Nanobody substitutions against a HipA N-terminal subdomain 1 protein

The target was a HipA N-terminal subdomain 1 domain-containing protein from Bacteroidota, possibly a single domain of it.

Target sequence: MLSKLRKLFQKDQSTGSNLHLPDEEEQRFTLYLKDLKVGELSCEEGIWTFSYSDEFKARSDEFYPIVGFPKLDKVYKSKSLWPFFLIRIPGLGQPRVREIIKAEHLDINNEAQLLRRFGRKTIANPYELTV

Starting nanobody: QVQLVESGGGLVQAGDSLTLSCAASGRTFSIYSMGWFRQHPGKEREFVASINWSGSKIYYADSVKGRFTISRDDVKNMVYLQMNSLKPEDTAVYYCAAYLPRSSKRSLDVNAYWGQGTQVTVSS

Predicted starting complex, target first:
């Protein structure tokens, strides 16, 4: 349904500022610990959503909750990306990062795009974020 | 190490029941927490149900709660998934999984042993 609406909107002759994301995969991320699916992160219309997977909840007595997400059955929503995920995006002032952004035409104001490119691993924790 | 072999899959009609079985090799099966997962065509594997090593904690995905029942038999080294009121959206390859008890909450040894899978097809 939503993808059909986005296709129709993209065929509109107007050059409006109401662009929809062309691919839902660019807005969806899955959090893993090795082979264990921990949760899902998404961004739609400027709203970030995070929730734990059923697989993780089924084994929740074996793990500490992620900092910032203490309740396992809650769907978390925010207009701002949470620190747990935001730390995966490197400082945009670093020369190597700026070169990658320029070469790959990344938008420094698009956190989902930056998270997709840079956010798979971090030294801060063992979780991997995939698309 | 453990080896898992699923059986009991097949073609059924909507509303039918089906029982999947998972045979585990190993004398210490009773220390494993066990789960069932499924993978729809072109999609990621998804959680279905789990039962811990003692049988005291059982968890179901919302999509199957009330229709599916997981159980274990530590004498026969078997895990079962009773699937009632099957729907076309239950069509998937079903996998059995086994997890060793973790030594601490900080351990990174979280991987499972997996079976080969058994196909369940539910026609409308």
């Amino acid at each position: 349904m939503l993808s059909k609406l986005r296709k129709l909107f993209q065929k509109d002759q107007s050059t409006g500022s109401n662009l929809h994301l062309p691919d839902e995969e660019e807005q969806r991320f899955t959090l893993y610990l090795k082979d264990l699916k921990v949760g899902e992160l998404s961004c739609e219309e400027g709203i970030w959503t995070f929730s734990y997977s059923d697989e993780f909840k089924a084994r929740s007595d074996e793990f500490y909750p992620i900092v910032g997400f203490p309740k396992l059955d809650k769907v978390y929503k925010s207009k701002s990306l949470w620190p747990f995920f935001l730390i995966r995006i490197p400082g945009l002032g670093q020369p190597r990062v700026r070169e990658i952004i320029k070469a790959e035409h990344l938008d420094i104001n698009n956190e989902a795009q930056l998270l997709r490119r840079f956010g798979r691993k971090t030294i801060a924790n063992p979780y991997e974020l995939t698309v | 190490q453990v080896q898992l072999v699923e059986s009991g899959g097949g073609l059924v009609q909507a509303g039918d029941s089906l029982t999947l079985s998972c045979a585990a090799s190993g004398r210490t099966f009773s220390i494993y927490s066990m789960g069932w997962f499924r993978q729809h065509p072109g999609k990621e594997r998804e959680f279905v149900a789990s039962i811990n090593w003692s049988g005291s904690k059982i968890y179901y995905a919302d999509s199957v709660k009330g229709r599916f029942t997981i159980s274990r038999d530590d004498v026969k080294n078997m895990v079962y998934l009773q699937m009632n009121s099957l729907k076309p959206e239950d069509t998937a390859v079903y996998y059995c999984a086994a997890y060793l008890p973790r030594s601490s909450k900080r351990s990174l040894d979280v991987n499972a042993y997996w079976g080969q899978g058994t196909q369940v097809t539910v026609s409308s």

The site comprised the target's helical stretch from Asp54 to Glu62, the adjoining Phe63 and Tyr64, a strand-and-loop segment around Leu33 to Leu36, and Pro126. Numbering is sequential along each chain, without an antibody scheme. All structures and binding outcomes were computed, not measured. Each trial was compared with the baseline, the best design up to that point.

Trial 1. The short version for Tyr59Phe/Lys105Tyr: likely much worse binding. Tyr59 in CDR2 had hydrogen-bonded to target Asp54, and Lys105 in CDR3 had lain against target Glu62, Phe63 and Tyr64. The variant could not be placed reliably. Losing either the hydroxyl or a positive charge beside an acid may have mattered.

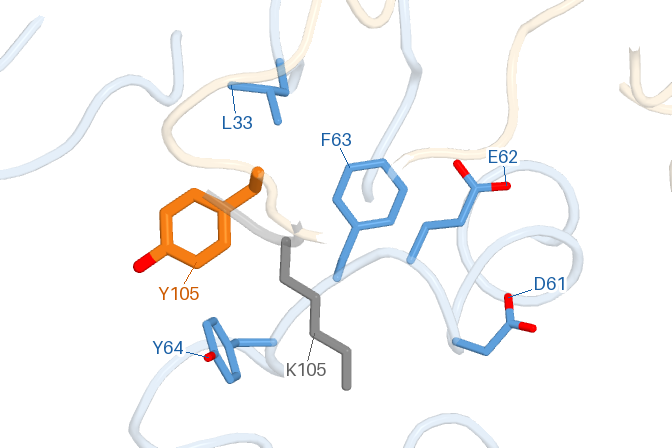
Lys105Tyr overlaid on the baseline pose near target Glu62, Phe63 and Tyr64, with the old side chain gray, the new one orange and target residues blue. Here and below, any dashes link polar atoms that lie close in one sampled model; the text counts only contacts that most of the models share.

Trial 2. For this binder, Tyr99Pro/Leu108Val was predicted to hinder binding severely. These CDR3 residues had rested on target Arg59 and Pro126, respectively. No dependable complex emerged. Proline removes the aromatic face and restricts the backbone, while valine has less reach than leucine.

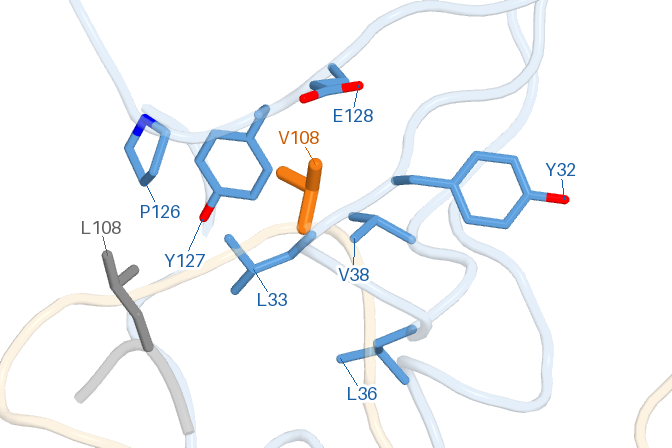
Leu108Val overlaid on the baseline pose near target Leu33, Leu36 and Pro126.

Trial 3. Tyr59His/Lys105Ser/Leu108Thr/Val110Lys greatly weakened modelled binding to the target. Val110 in CDR3 had sat against target Leu33, Leu36 and Phe63, a hydrophobic patch poorly suited to a charge. The other substitutions all shrank contacting side chains, however, and the uncertain pose left the cause open.

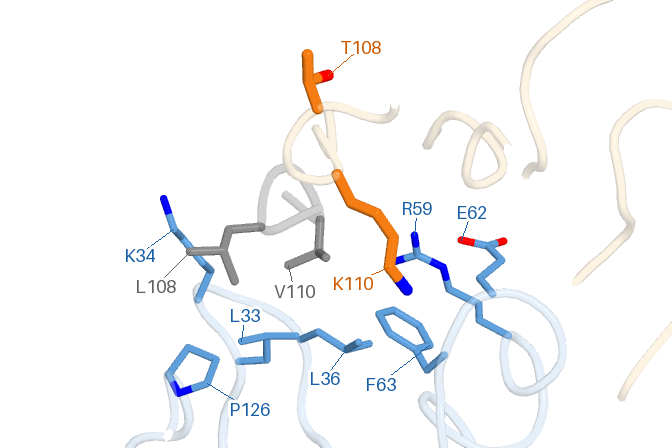
Val110Lys/Leu108Thr overlaid on the baseline pose near target Leu33, Phe63 and Pro126.

Trial 4. With Ser50Glu/Tyr99Leu/Leu108Ala/Asn111Asp, predicted binding worsened sharply. Ser50 in CDR2 had grazed target Ala58, and Asn111 in CDR3 had hydrogen-bonded to the backbone of target Asp35. No reliable pose was found. Adding acids near an acid-rich site while trimming two packing residues was plausibly unfavorable.

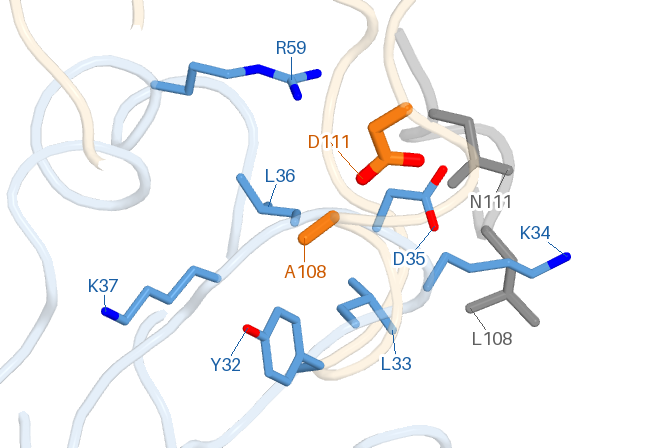
Leu108Ala/Asn111Asp overlaid on the baseline pose near target Leu33, Lys34 and Asp35.

Trial 5. The complex bearing Val110Ile/Ala112Tyr was likely much tighter than the baseline complex. Ile110 kept valine's backbone hydrogen bond to target Arg59 and packed against Leu33, Lys34 and Phe63. Ala112 in CDR3 had made no lasting contact, whereas tyrosine reached target Asp35, Leu36 and Glu55 and hydrogen-bonded to Glu55 and Arg59. A ring with a polar tip seemed to suit this mixed surface, although neither substitution was tested alone. Both were carried forward, despite binder Asp62 now lying near the like-charged target Asp54.

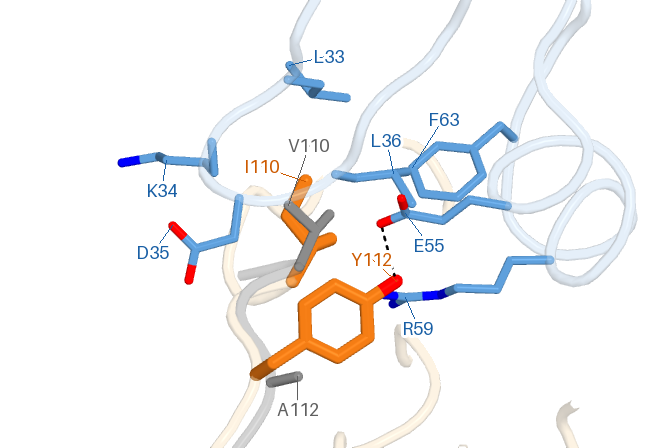
Val110Ile/Ala112Tyr with target Leu33, Leu36, Glu55, Arg59 and Phe63.

Trial 6. The short version for Arg102Asp/Lys105Pro: likely far worse binding. Arg102 in CDR3 had hydrogen-bonded to target Glu62 and packed against it and Phe63. Aspartate only brushed Glu62, Pro105 lost lysine's contacts, and binder Asn111 lost its bond to target Asp35. Long, basic side chains apparently suited this acidic and aromatic edge better.

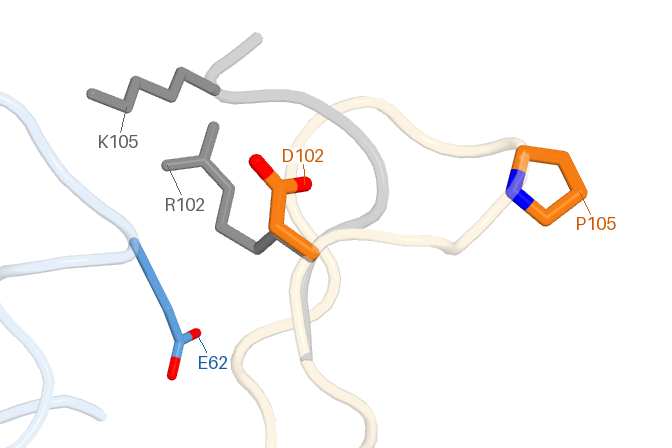
Lys105Pro/Arg102Asp near target Glu62, with the old binder overlaid on the new pose.

Trial 7. For this binder, Tyr99Lys/Arg102Trp/Asn111Trp was expected to hinder binding greatly. The old residues had contacted target Arg59, Glu62 and Asp35, respectively, and the new complex was unresolved. Lysine may have been repelled by Arg59, and the bulky tryptophans may have disrupted hydrogen bonds.

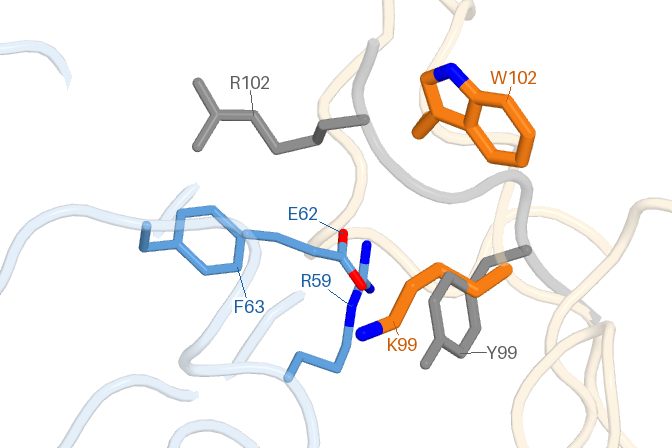
Arg102Trp/Tyr99Lys overlaid on the baseline pose near target Arg59, Glu62 and Phe63.

Trial 8. Tyr59Phe/Arg102Phe/Leu108Arg weakened predicted binding by a wide margin, leaving no trustworthy pose. Binder Tyr59 had only packed against the helix in this baseline, so its hydroxyl was a less obvious explanation. Removing the charge beside target Glu62, or adding one against Pro126, may have cost more.

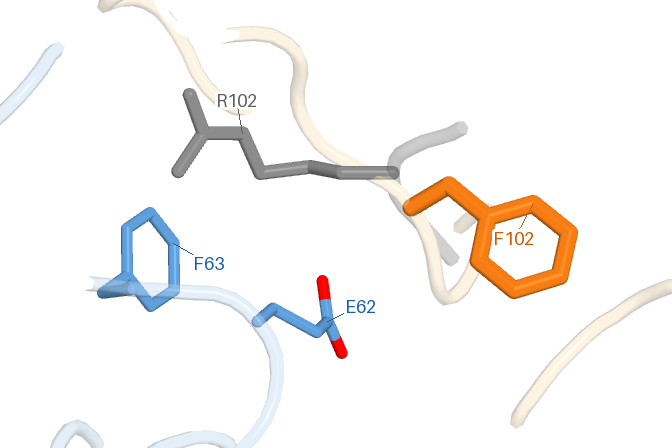
Arg102Phe overlaid on the baseline pose near target Glu62 and Phe63.

Trial 9. With Asp109Glu/Tyr112Ala, computed binding worsened greatly. Asp109 in CDR3 had no steady contact, while alanine removed the ring and hydroxyl that engaged target Glu55 and Arg59. The variant could not be positioned with confidence. This supported a role for Tyr112, though the earlier design had tolerated alanine and Glu109 might have disturbed the loop.

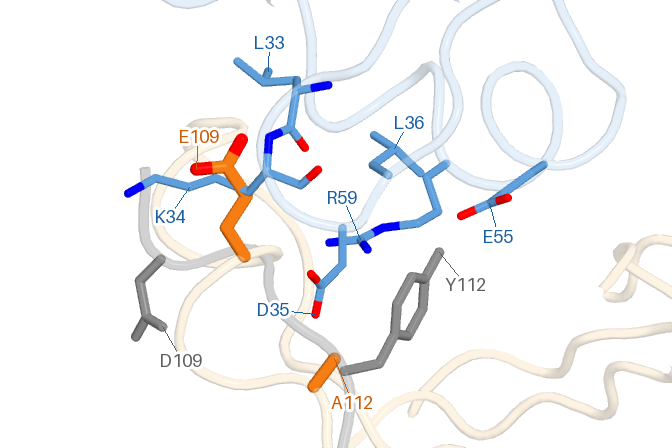
Tyr112Ala/Asp109Glu overlaid on the baseline pose near target Asp35, Glu55 and Arg59.

Trial 10. The complex bearing Tyr99Arg/Pro101Gln/Arg102Gln was likely far looser than the baseline complex, and its geometry was uncertain. Pro101 in CDR3 had only skimmed target Glu62. Replacing the ring on target Arg59 with a like charge, and neutralizing position 102, probably worsened the electrostatic match.

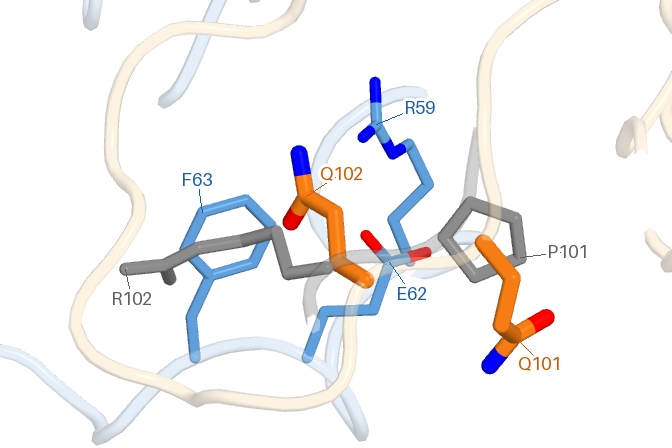
Arg102Gln/Pro101Gln overlaid on the baseline pose near target Arg59, Glu62 and Phe63.

Trial 11. The short version for Ser56Asn/Ser103Lys/Ile110Thr/Tyr112Pro: likely much worse binding. Neither serine, in CDR2 and CDR3 respectively, had held a contact. No credible pose remained, perhaps because threonine brought a hydroxyl to target Leu33 and Phe63 while proline eliminated tyrosine's hydrogen bonds.

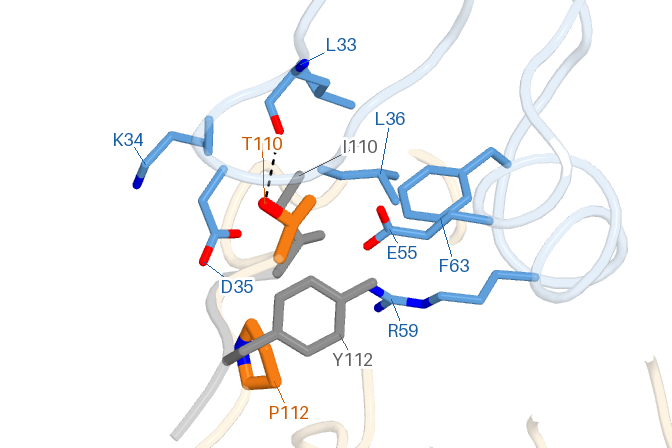
Ile110Thr/Tyr112Pro with target Leu33, Glu55, Arg59 and Phe63.

Trial 12. For this binder, Tyr99Trp/Pro101Tyr/Arg102Tyr/Leu108Met was predicted to hinder binding severely. Bulky rings replaced the residues facing target Arg59 and Glu62, and methionine replaced the leucine on Pro126. With no settled pose, crowding and the loss of Arg102's charge both remained possible causes.

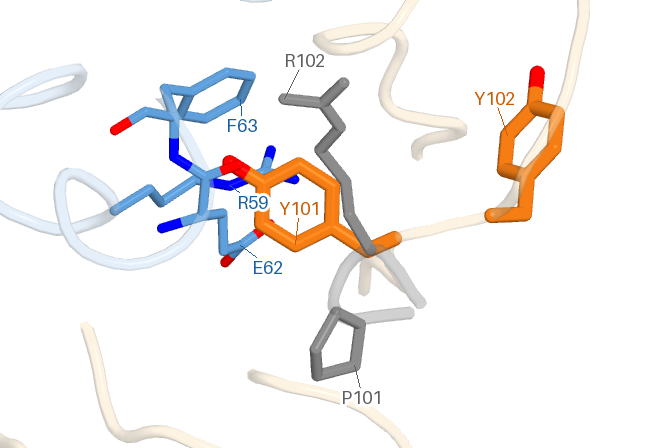
Arg102Tyr/Pro101Tyr overlaid on the baseline pose near target Arg59, Glu62 and Phe63.

Trial 13. Ile31Thr/Ser56Gly/Tyr99Trp/Ser103Thr strengthened modelled binding to the target. Positions 31 (CDR1), 56 and 103 made no steady contact before or after. Trp99 preserved the packing on target Arg59 and added a hydrogen bond to Glu62, while binder Tyr112 also settled against Arg59. An indole offers both a broad face and an NH donor, making it the likeliest contributor and suggesting that trial 12 suffered from its other substitutions. All four were carried forward.

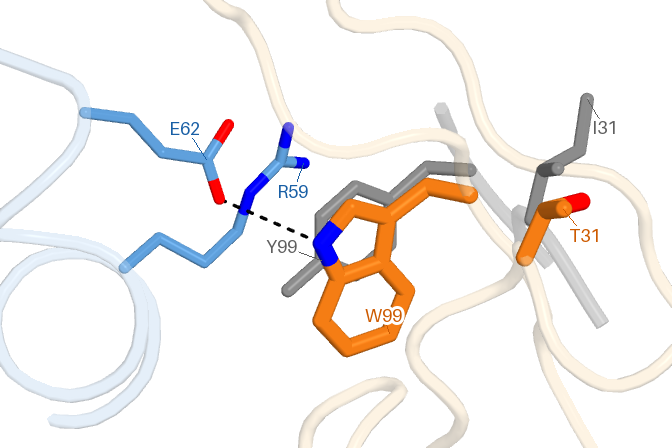
Tyr99Trp/Ile31Thr with target Arg59 and Glu62.

Trial 14. With Arg102Lys/Leu108Val/Tyr112Thr, predicted binding worsened. Lys102 retained the hydrogen bonds to target Glu62 but packed only on Phe63. Val108 gained contacts with target Leu33, Lys34 and Pro126, and binder Tyr59 regained its bond to target Asp54. Thr112, however, lost tyrosine's hydrogen bonds and merely grazed target Asp35 and Arg59, which probably outweighed those gains.

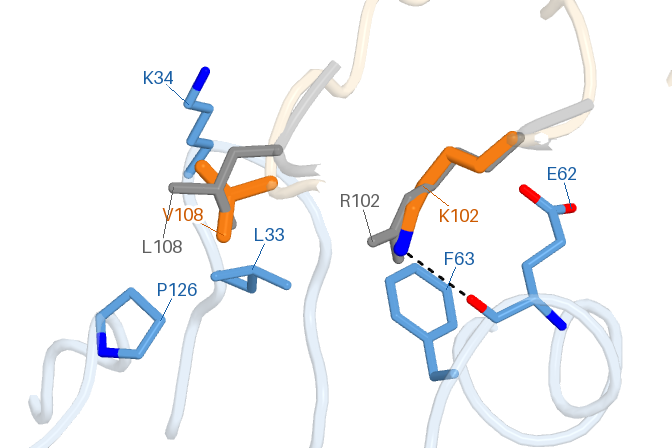
Arg102Lys/Leu108Val with target Leu33, Lys34, Glu62, Phe63 and Pro126.

Trial 15. The complex bearing Lys57Tyr/Tyr112Lys was likely looser than the baseline complex. In CDR2, Tyr57 traded a salt bridge with target Asp61 for packing on Ala58 and a hydrogen bond to the backbone of target Lys57. Lys112 formed salt bridges with target Asp35 and Glu55 but approached the positive Arg59. A neutral ring may fit between these opposing charges better than a cation.

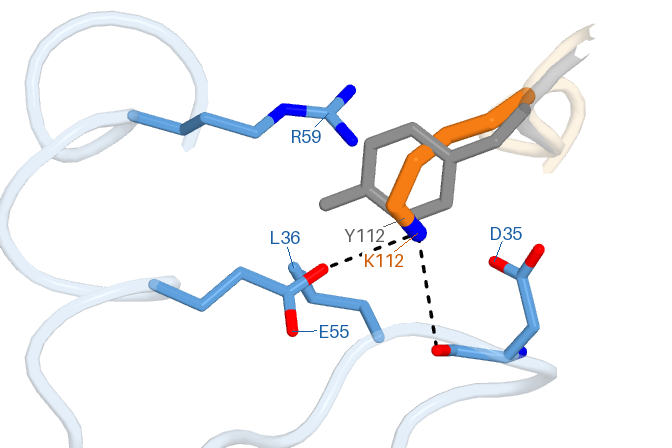
Tyr112Lys with target Asp35, Leu36, Glu55 and Arg59.

Trial 16. The short version for Ser50Gly/Lys57Arg: likely no change. Glycine gave up a marginal contact with target Ala58, and arginine touched Ala58 and Asp61 lightly without keeping the salt bridge. That bridge therefore seemed dispensable here, and the baseline was retained.

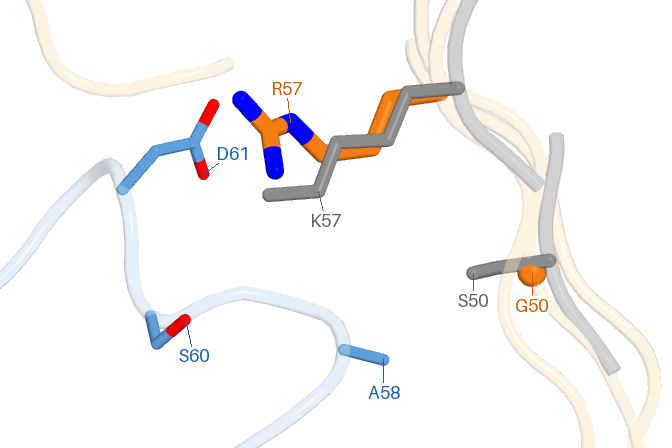
Lys57Arg/Ser50Gly with target Ala58, Ser60 and Asp61.

Trial 17. For this binder, Ser54Asn/Pro101Lys/Arg106Thr was predicted to help binding. Position 54 in CDR2 stayed free of contacts, Lys101 lost proline's slight touch on target Glu62, and Thr106 in CDR3 just reached target Tyr64. These contacts did not explain the gain. Elsewhere, binder Lys57 acquired hydrogen bonds to target Ser60 and the backbone of target Lys57 and Ala58, while binder Arg102 lost one bond to Glu62, suggesting a small repositioning. All three substitutions were kept.

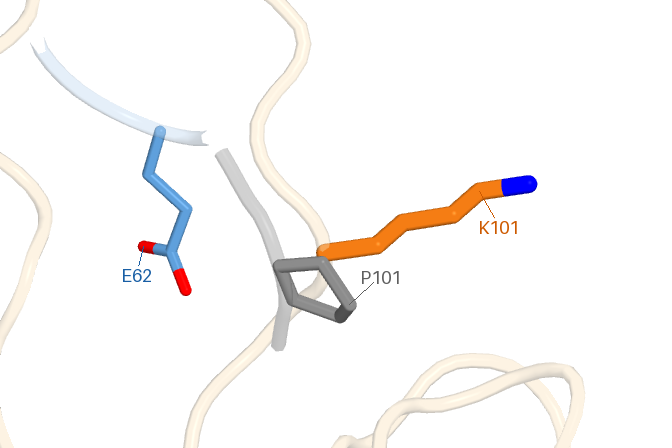
Pro101Lys with target Glu62.

The best design combined trials 5, 13 and 17. It had a confidently modelled interface and was predicted to bind far better than the start.

Final nanobody: QVQLVESGGGLVQAGDSLTLSCAASGRTFSTYSMGWFRQHPGKEREFVASINWNGGKIYYADSVKGRFTISRDDVKNMVYLQMNSLKPEDTAVYYCAAWLKRTSKTSLDINYYWGQGTQVTVSS

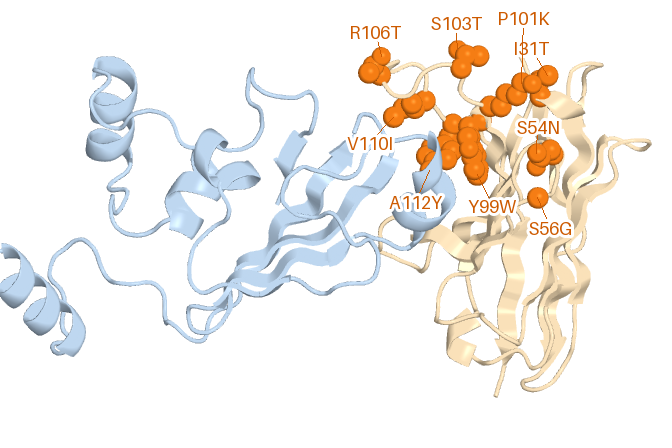
The final complex, with the target pale blue, the binder pale orange and side chains differing from the start as orange spheres.

The predictions favored an interface carried largely by CDR3. It needed a hydrophobic residue at 110, here isoleucine, against target Leu33, Leu36 and Phe63, with Leu108 alongside at Pro126. Aromatic hydrogen-bonding residues suited the surroundings of target Arg59: Tyr112 reaching Glu55 and Trp99 reaching Glu62. Long, basic side chains at 102 and 105 suited target Glu62 and Phe63. Binder Phe37, Phe47 and Tyr59 covered the helix, Glu44 hydrogen-bonded to target Tyr32, and position 57 accepted lysine or arginine.

The predictions argued against positive charges beside target Arg59, polar or charged residues at 110, loss of the ring at 99 or 112, and loss of the basic side chains at 102 and 105. Because every trial combined substitutions, these preferences remained inferences about individual positions.